User: The target is a bacterial ABM domain-containing protein.

Target sequence: MVTKGLYVAFEAKPGLEGAVADFLKAGLSIVNKERDTTAWFALEMGPAKFGIFDVFEKEDGRDFHLNGDLAKLLFSRADELFSSPPVVQKLDVIASKLP

Starting antibody Fv, numbered sequentially along each chain: VH: EVQLVESGGGLVQPGGSLRLSCAASEITYGNPTMRWVRQAPGKGLEWVSDINLWDITDYADSVKGRFSISRDNSKNTMYLQMSDLRAEDTAVYYCARLVVEGLSSSQVWGQGTTVTVSS VL: DIQMTQSPASLSASVGDRVTISCQASQDVVYFLNWYQHKPGRAPKLLIFDASKLETGVPSRFSGSGSGTHFTLTISSLQPEDIATYYCLQFVTSSHTFGGGTKVEIK

Predicted starting complex, target first:
């Protein structure tokens, strides 16, 4: 049962929308190695707007993800790819339905 | 144009300590990802350590527990504190960072500082 | 750690020759691979980032290709100033690793 969530929102620099989308698609291969990340979604939210939504059973899994390879790679490249720093929101999941 | 200058290298005995500095020529916004890379005599490049915009640090297995990366944004300077130095730590140490200028970005490298660990 | 194997370890070519250097990863690095040029007494220089993208100010004779586990750096027409050692770097994991380098010389 998932109890913790993370939502990260960001906007691509003009002309870099494709590069951001490619980066997020590549991110699936990286996050699939994270056993405690229960579900992970890369989102298109508008012409240049993207997000990541993911959920965890416990805070420990969220902390591992935030210190994981994908998170480090995302933030190390933020100045290159994004119009502004990514906005990170830690969430408590109050209700969920998963397969 | 940002330039990086390493300093603090020198001759040190095995087991000794040394602190390297990497000073940027210009103040920039944010907490850029910064990195140390070294090259031992006759060897290739070896990644040593990173510090990201969240101040999360990572280290090569060969230096974990002995080296500590940090930065002081008020001085526009990154540091590598090296402890329990060994002969195999002898190398030229380079610092690097991502630089964003307007809509473009690039990697900037310093010219290196030499550390020699010898008895 | 992901091991990066470069080949050849060294090569010698004439001015104007097409030069190809390869880099093999022990695990999938997707496209998170950079190529660097390093001349003795100089700072390393980024040439190619994200496997195939040319860094600003780098001559167009340099190009990169590949994904996954096999990557190449190509110099379409070798110039005297291209004498250097070339390195690939994977950065898909937080424990980044360089290849062993390829030394390029002029005949």
């Amino acid at each position: 049962m998932v109890t913790k969530g993370l939502y990260v929102a960001f906007e691509a620099k003009p002309g870099l929308e494709g590069a951001v989308a490619d980066f997020l698609k590549a991110g699936l291969s990286i996050v699939n190695k994270e056993r405690d990340t229960t579900a992970w979604f890369a989102l298109e939210m508008g012409p240049a707007k993207f997000g990541i939504f993911d959920v965890f059973e416990k805070e420990d899994g969220r902390d591992f993800h935030l210190n994981g390879d994908l998170a480090k790679l995302l933030f190390s490249r933020a100045d290159e790819l994004f119009s502004s720093p990514p906005v990170v929101q830690k969430l408590d999941v109050i209700a969920s339905k998963l397969p | 144009e940002v330039q990086l200058v390493e300093s603090g290298g020198g001759l040190v005995q095995p087991g000794g300590s040394l602190r390297l500095s990497c000073a940027a020529s210009e103040i920039t916004y944010g907490n850029p990802t910064m990195r140390w890379v070294r090259q031992a005599p006759g060897k290739g490049l070896e990644w040593v350590s990173d510090i990201n915009l969240w101040d999360i640090t990572d280290y090569a297995d060969s230096v974990k527990g002995r080296f500590s990366i940090s930065r002081d944004n008020s001085k526009n300077t990154m540091y590598l504190q090296m402890s329990d130095l060994r002969a195999e730590d002898t190398a030229v140490y380079y610092c690097a960072r991502l630089v964003v200028e307007g809509l473009s970005s690039s990697q900037v490298w310093g010219q290196g500082t030499t550390v020699t660990v010898s008895s | 750690d992901i091991q990066m194997t470069q080949s050849p370890a060294s090569l010698s070519a004439s001015v104007g020759d097409r030069v190809t250097i390869s880099c093999q990863a022990s695990q999938d690095v997707v496209y998170f691979l950079n190529w660097y040029q390093h001349k003795p007494g100089r700072a390393p220089k980024l040439l190619i980032f994200d496997a195939s993208k040319l860094e600003t100010g780098v001559p167009s004779r340099f190009s990169g290709s590949g994904s996954g586990t096999h990557f190449t750096l190509t110099i379409s027409s070798l110039q005297p100033e291209d004498i250097a050692t070339y390195y690939c770097l994977q950065f898909v994991t937080s424990s980044h690793t360089f290849g062993g380098g390829t030394k390029v010389e002029i005949k």

Reply: All structures and changes in affinity here are computed predictions, and none has been checked by experiment.

User: The first edit is VH Q107W, in CDR-H3, where Q107 makes no lasting contact with the target. What happens?

Reply: Predicted affinity rises, and this becomes the best design so far. W107 makes no lasting contact either, so the interface does not explain the gain. The indole may help support the antibody's own loop, but that is a guess.

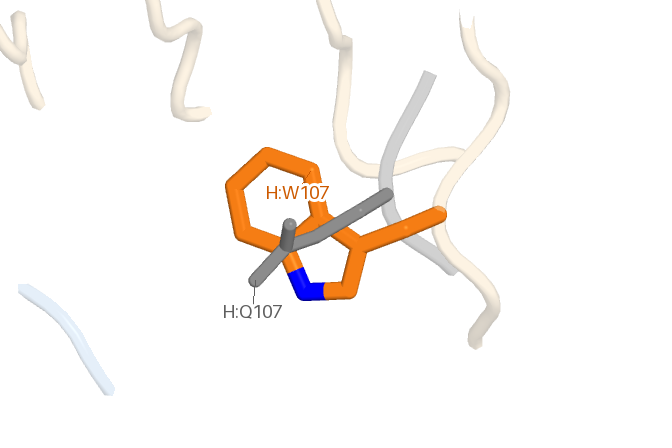
VH Q107W has no target residue near enough to draw; in the close-ups, old side chains are gray, new ones orange and target residues blue. In every panel, a dashed line is a polar contact in that particular model; the text counts only contacts that most of the models share.

User: Keeping W107, what about VH N52A and W54F in CDR-H2? N52 grazes the target's F75 and S76, and W54 rests against its F75 and P86.

Reply: The pair raises predicted affinity and is carried forward. A52 sits against S76, while F54 keeps F75 but lets go of P86. Nearby, VH L53 picks up P86 and VH I56 meets F75. Removing a polar amide may let the loop settle onto this largely nonpolar patch, though neither edit can be credited alone.

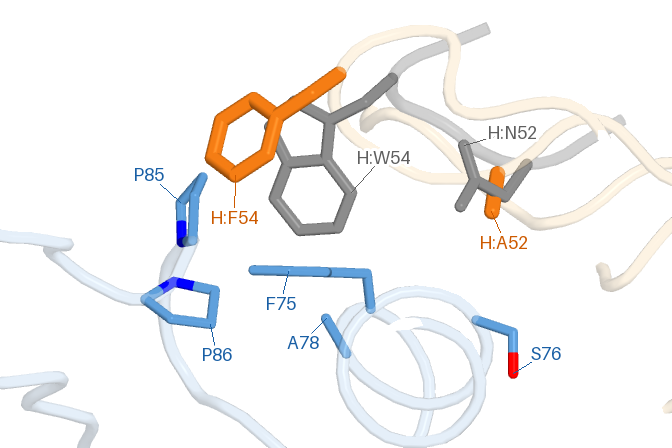
VH W54F and N52A are shown with target F75, S76, A78, P85 and P86.

User: Next come VH L53Y and VL F91W. L53 lies against the target's F75, P85 and P86, and F91, in CDR-L3, against its L73.

Reply: Predicted affinity falls sharply, so both are dropped. Y53 keeps the leucine's partners and adds A78 and D79, and W91 reaches R77 as well as L73. Touching more of the target need not mean fitting it better: one or both larger side chains may crowd a snug site.

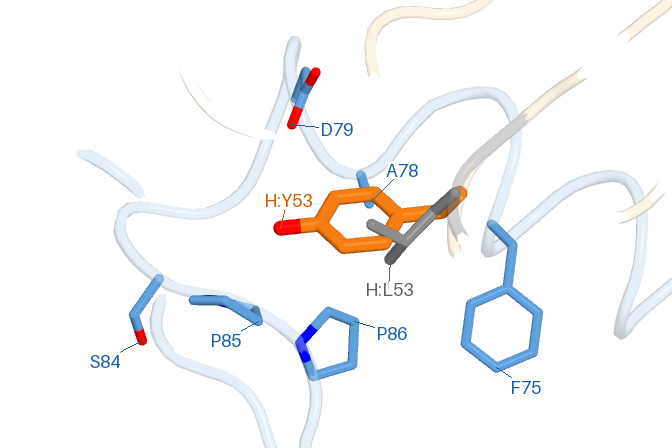
VH L53Y is shown with target F75, A78, D79, S84, P85 and P86.

User: How do VH P32A and L103V fare? P32, in CDR-H1, brushes the target's D79, and L103, in CDR-H3, leans on its P14.

Reply: There is little change in predicted affinity, and the best design so far stands. A32 still brushes D79, and the shorter V103 only skims K13, P14 and L16 in a target loop. Both side chains probably contribute little at the edge of the interface.

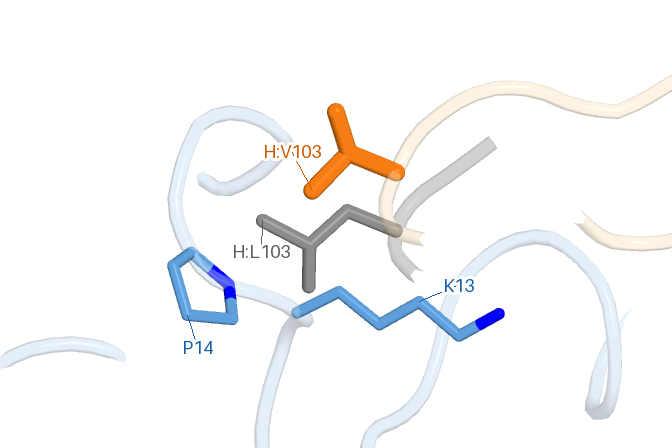
VH L103V appears beside target K13 and P14.

User: Consider VL V30H and Y31H in CDR-L1. Both original residues touch the target's A26, and Y31 also contacts D22 and hydrogen-bonds to the backbone of F23.

Reply: Predicted affinity falls steeply, and the edits are discarded. The complex can no longer be modeled reliably, so there are no new contacts to trust. Polar histidines plausibly cover the small, nonpolar A26 poorly, and H31 may be too short to replace the tyrosine's hydrogen bond.

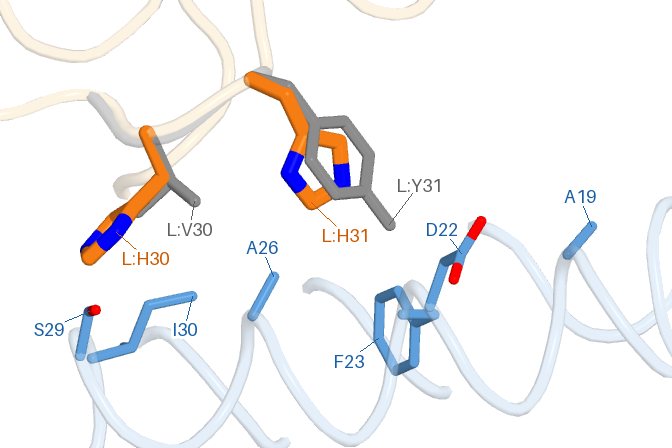
VL Y31H and V30H, overlaid on the earlier design's pose, are shown with target A19, D22, F23, A26, S29 and I30.

User: What does VH L98H do? This CDR-H3 leucine has only slight contact with the target's E80.

Reply: It makes predicted affinity fall, so L98 stays. H98 hydrogen-bonds to D79 and presses against E80, but VH L53 loses P86 and VH L103 loses P14. The new bond may not repay the cost of taking polar groups out of water and disturbing the surrounding loops.

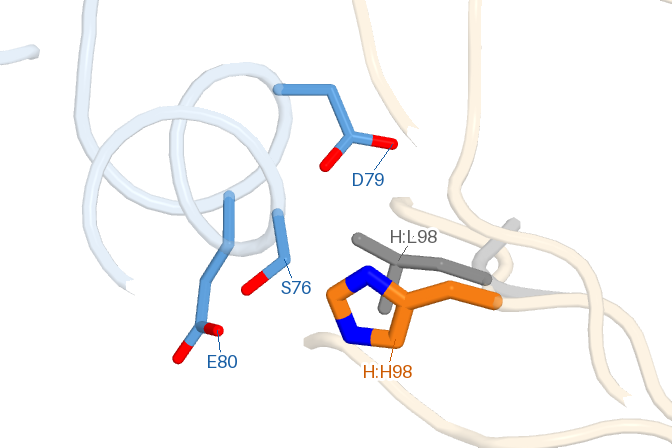
VH L98H is shown with target S76, D79 and E80.

User: Now take VH A52V with F54W, which restores the tryptophan. A52 currently contacts the target's S76, and F54 its F75.

Reply: Predicted affinity rises, making this the best design so far. V52 touches both F75 and S76, and W54 spans F75, P86 and the strand residue V88. Valine likely fills space that alanine leaves open, while the indole covers more nonpolar surface. This design does not separate their contributions.

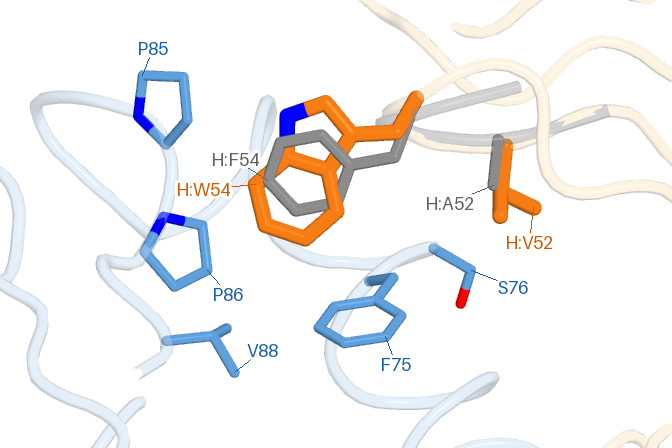
VH F54W and A52V are shown with target F75, S76, P85, P86 and V88.

User: With V52 and W54 in place, what about VH P32A plus VL V30H? P32 grazes the target's D79, and V30 sits against its A26.

Reply: A large fall in predicted affinity rules the pair out. The antibody docks differently, with A32 now brushing N67 and H30 finding no stable partner. V30H is the likelier cause, since both designs containing it fare badly and P32A is tolerated alongside L103V. That suggests A26 needs a compact, nonpolar neighbor.

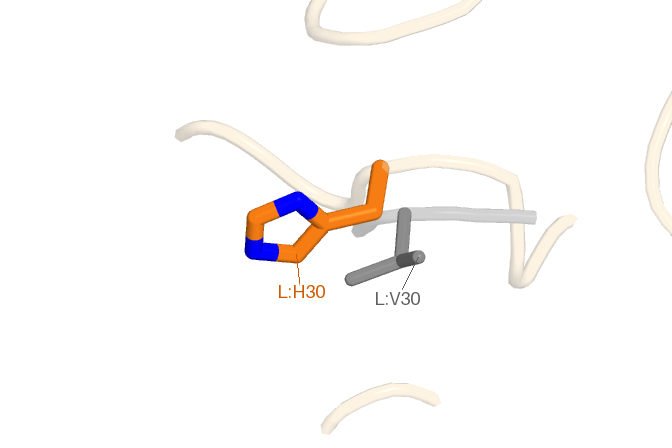
VL V30H is shown with the previous binder overlaid on this design's pose, and no target residue is near enough to draw.

User: Suppose VH P32A is paired with VH V52I instead. P32 lightly touches the target's D79, and V52 contacts its F75 and S76.

Reply: Predicted affinity holds about level, and neither edit is kept. A32 stays lightly in touch with D79, I52 extends to K72 as well as F75 and S76, and VH L98 moves against E80. Valine may already fill the useful space, leaving little for an extra carbon to gain.

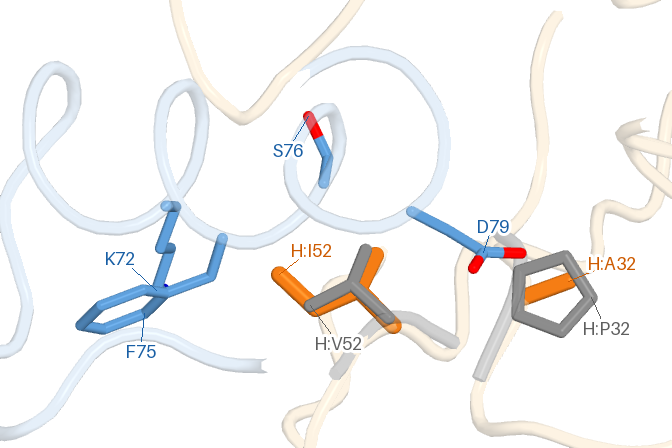
VH V52I and P32A are shown with target K72, F75, S76 and D79.

User: And VL F32L alone? This CDR-L1 phenylalanine nestles among the target's F23, A26, I30 and L73.

Reply: Here predicted affinity falls, so F32 remains. L32 loses F23 and A26 and only skims I30, L73 and R77. Leucine is also hydrophobic, but it apparently lacks the reach and flat shape needed to fill this site between helices.

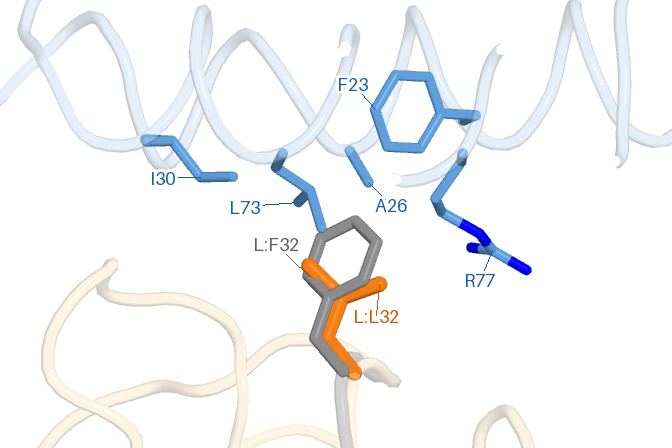
VL F32L is shown with target F23, A26, I30, L73 and R77.

User: What about VL F32Y with VL K53Y? F32 has those same nonpolar partners, while K53, in CDR-L2, just reaches the target's A19.

Reply: Predicted affinity falls a long way, and both are set aside. No dependable bound arrangement emerges, so the new contacts are unknown. Tyrosine's hydroxyl may be a poor fit where the phenylalanine meets nonpolar side chains, but K53Y could also be responsible.

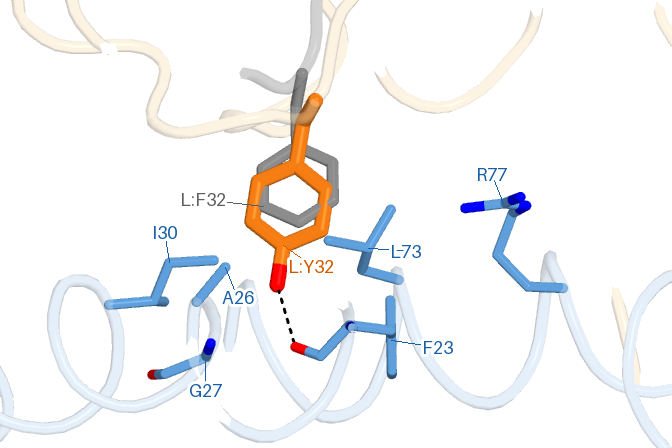
VL F32Y is shown with target F23, A26, G27, I30, L73 and R77.

User: Another design combines VH S105T and VL F91L. S105, in CDR-H3, grazes the target's E80, and F91 rests on its L73.

Reply: The result is roughly unchanged predicted affinity, so the best design so far is retained. T105 makes fuller contact with E80, while L91 loosens against L73. A small gain and a small loss may cancel, or neither may matter much.

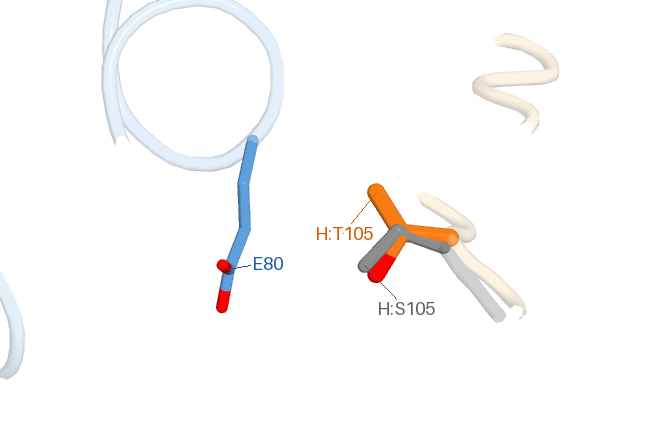
VH S105T appears beside target E80.

User: How does VH G102Y do? The backbone of this CDR-H3 glycine hydrogen-bonds to the target's K13.

Reply: Predicted affinity scarcely moves, and G102 stays. Y102 keeps that hydrogen bond, and its ring finds no steady partner. Because the bond comes from the backbone, the side chain probably matters little here.

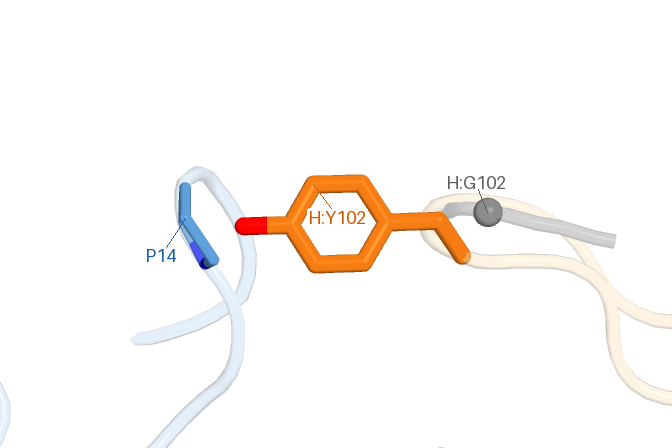
VH G102Y appears beside target P14.

User: What happens with VH L53W alone, given that L53 contacts the target's F75, P85 and P86?

Reply: The edit brings a fall in predicted affinity and is not kept. W53 touches the same residues, while its neighbor VH W54 loses P86. The bulkier ring may strain the loop's fit without finding new surface. Together with the design containing L53Y, this suggests leucine suits the site better than a large aromatic.

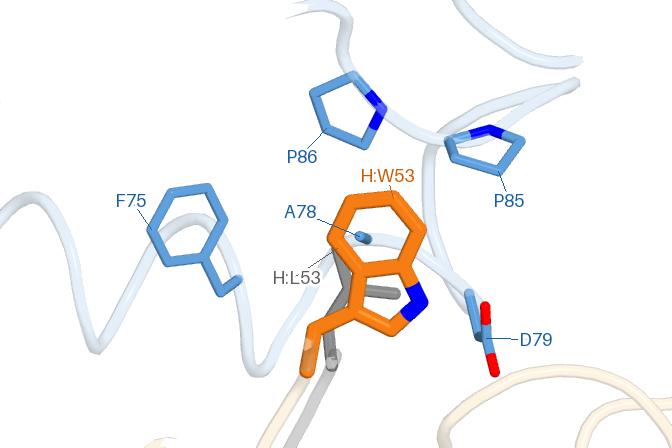
VH L53W is shown with target F75, A78, D79, P85 and P86.

User: Next are VH P32F and VL F91W. P32 brushes the target's D79, and F91 lies against its L73.

Reply: Predicted affinity falls with this pair, so it is dropped. F32 of VH presses against D79, and VL W91 again contacts L73 and R77. The rings may crowd these charged residues or shield them from water. Both designs containing F91W lose ground, but each includes another enlargement, so its own effect is uncertain.

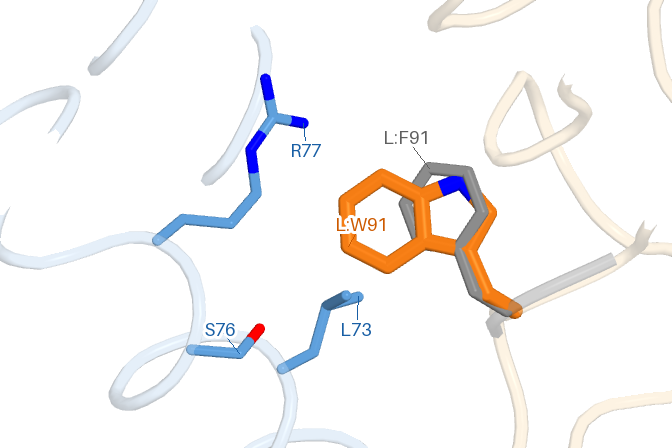
VL F91W is shown with target L73, S76 and R77.

User: And VH W54F with VH L103V? W54 covers the target's F75, P86 and V88, and L103 now leans on its K13.

Reply: Predicted affinity stays about the same, and neither is adopted. F54 keeps F75 and V88 but loses P86, V103 skims K13, P14 and L16, and VL S94 gains contact with K72. Either aromatic seems workable at VH 54, which hints that position 52 matters more in the earlier gains.

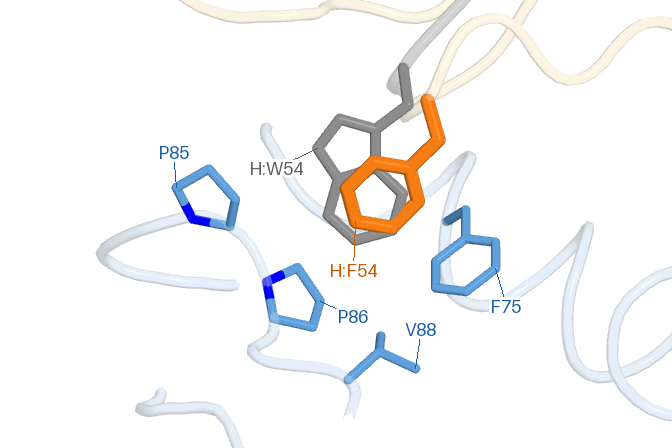
VH W54F is shown with target F75, P85, P86 and V88.

User: Which design is best overall, and what does this target want?

Reply: The best carries VH N52V and Q107W, with W54 and all of VL as they are at the start. Its predicted affinity is far higher than the starting design's, and its interface is modeled with confidence.

Final sequences: VH: EVQLVESGGGLVQPGGSLRLSCAASEITYGNPTMRWVRQAPGKGLEWVSDIVLWDITDYADSVKGRFSISRDNSKNTMYLQMSDLRAEDTAVYYCARLVVEGLSSSWVWGQGTTVTVSS VL: DIQMTQSPASLSASVGDRVTISCQASQDVVYFLNWYQHKPGRAPKLLIFDASKLETGVPSRFSGSGSGTHFTLTISSLQPEDIATYYCLQFVTSSHTFGGGTKVEIK

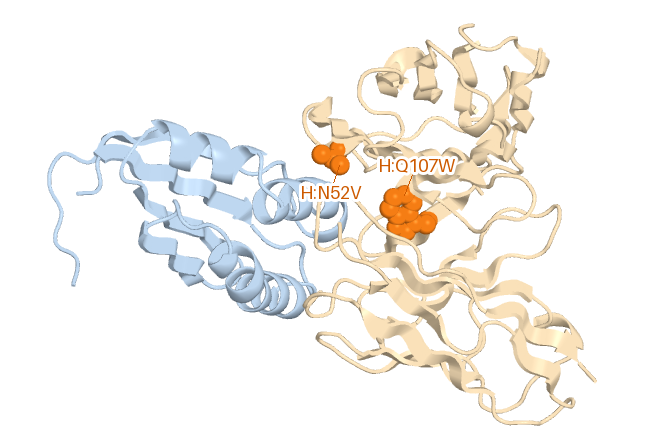
The whole final complex is shown with the target pale blue, the binder pale orange and the side chains that differ from the start as orange spheres.

The predictions favor close coverage of two nonpolar patches. Around the target's F75, P85, P86 and V88, they favor valine or isoleucine at VH 52, leucine at VH 53 and tryptophan or phenylalanine at VH 54, supported by VH I56. Around the target's F23, A26, I30 and L73, they favor VL F32, flanked by a compact V30 and a hydrogen-bonding Y31, with phenylalanine or leucine at VL 91. They also favor VH W107, for reasons the contacts leave unexplained.

Polar contacts surround these patches, though the edits do not test their worth: VH D58 and VL D50 form salt bridges with the target's K72 and R77, and the backbones of VH G102 and VL S94 hydrogen-bond to its K13 and D69.

The predictions disfavor large aromatics at VH 53, histidine at VH 98 and leucine at VL 32. With less certainty, since these edits come in pairs, they also disfavor histidines at VL 30 and 31, tyrosine at VL 32 and tryptophan at VL 91. Overall, they favor side chains that match the available nonpolar space over ones that simply reach more of the target.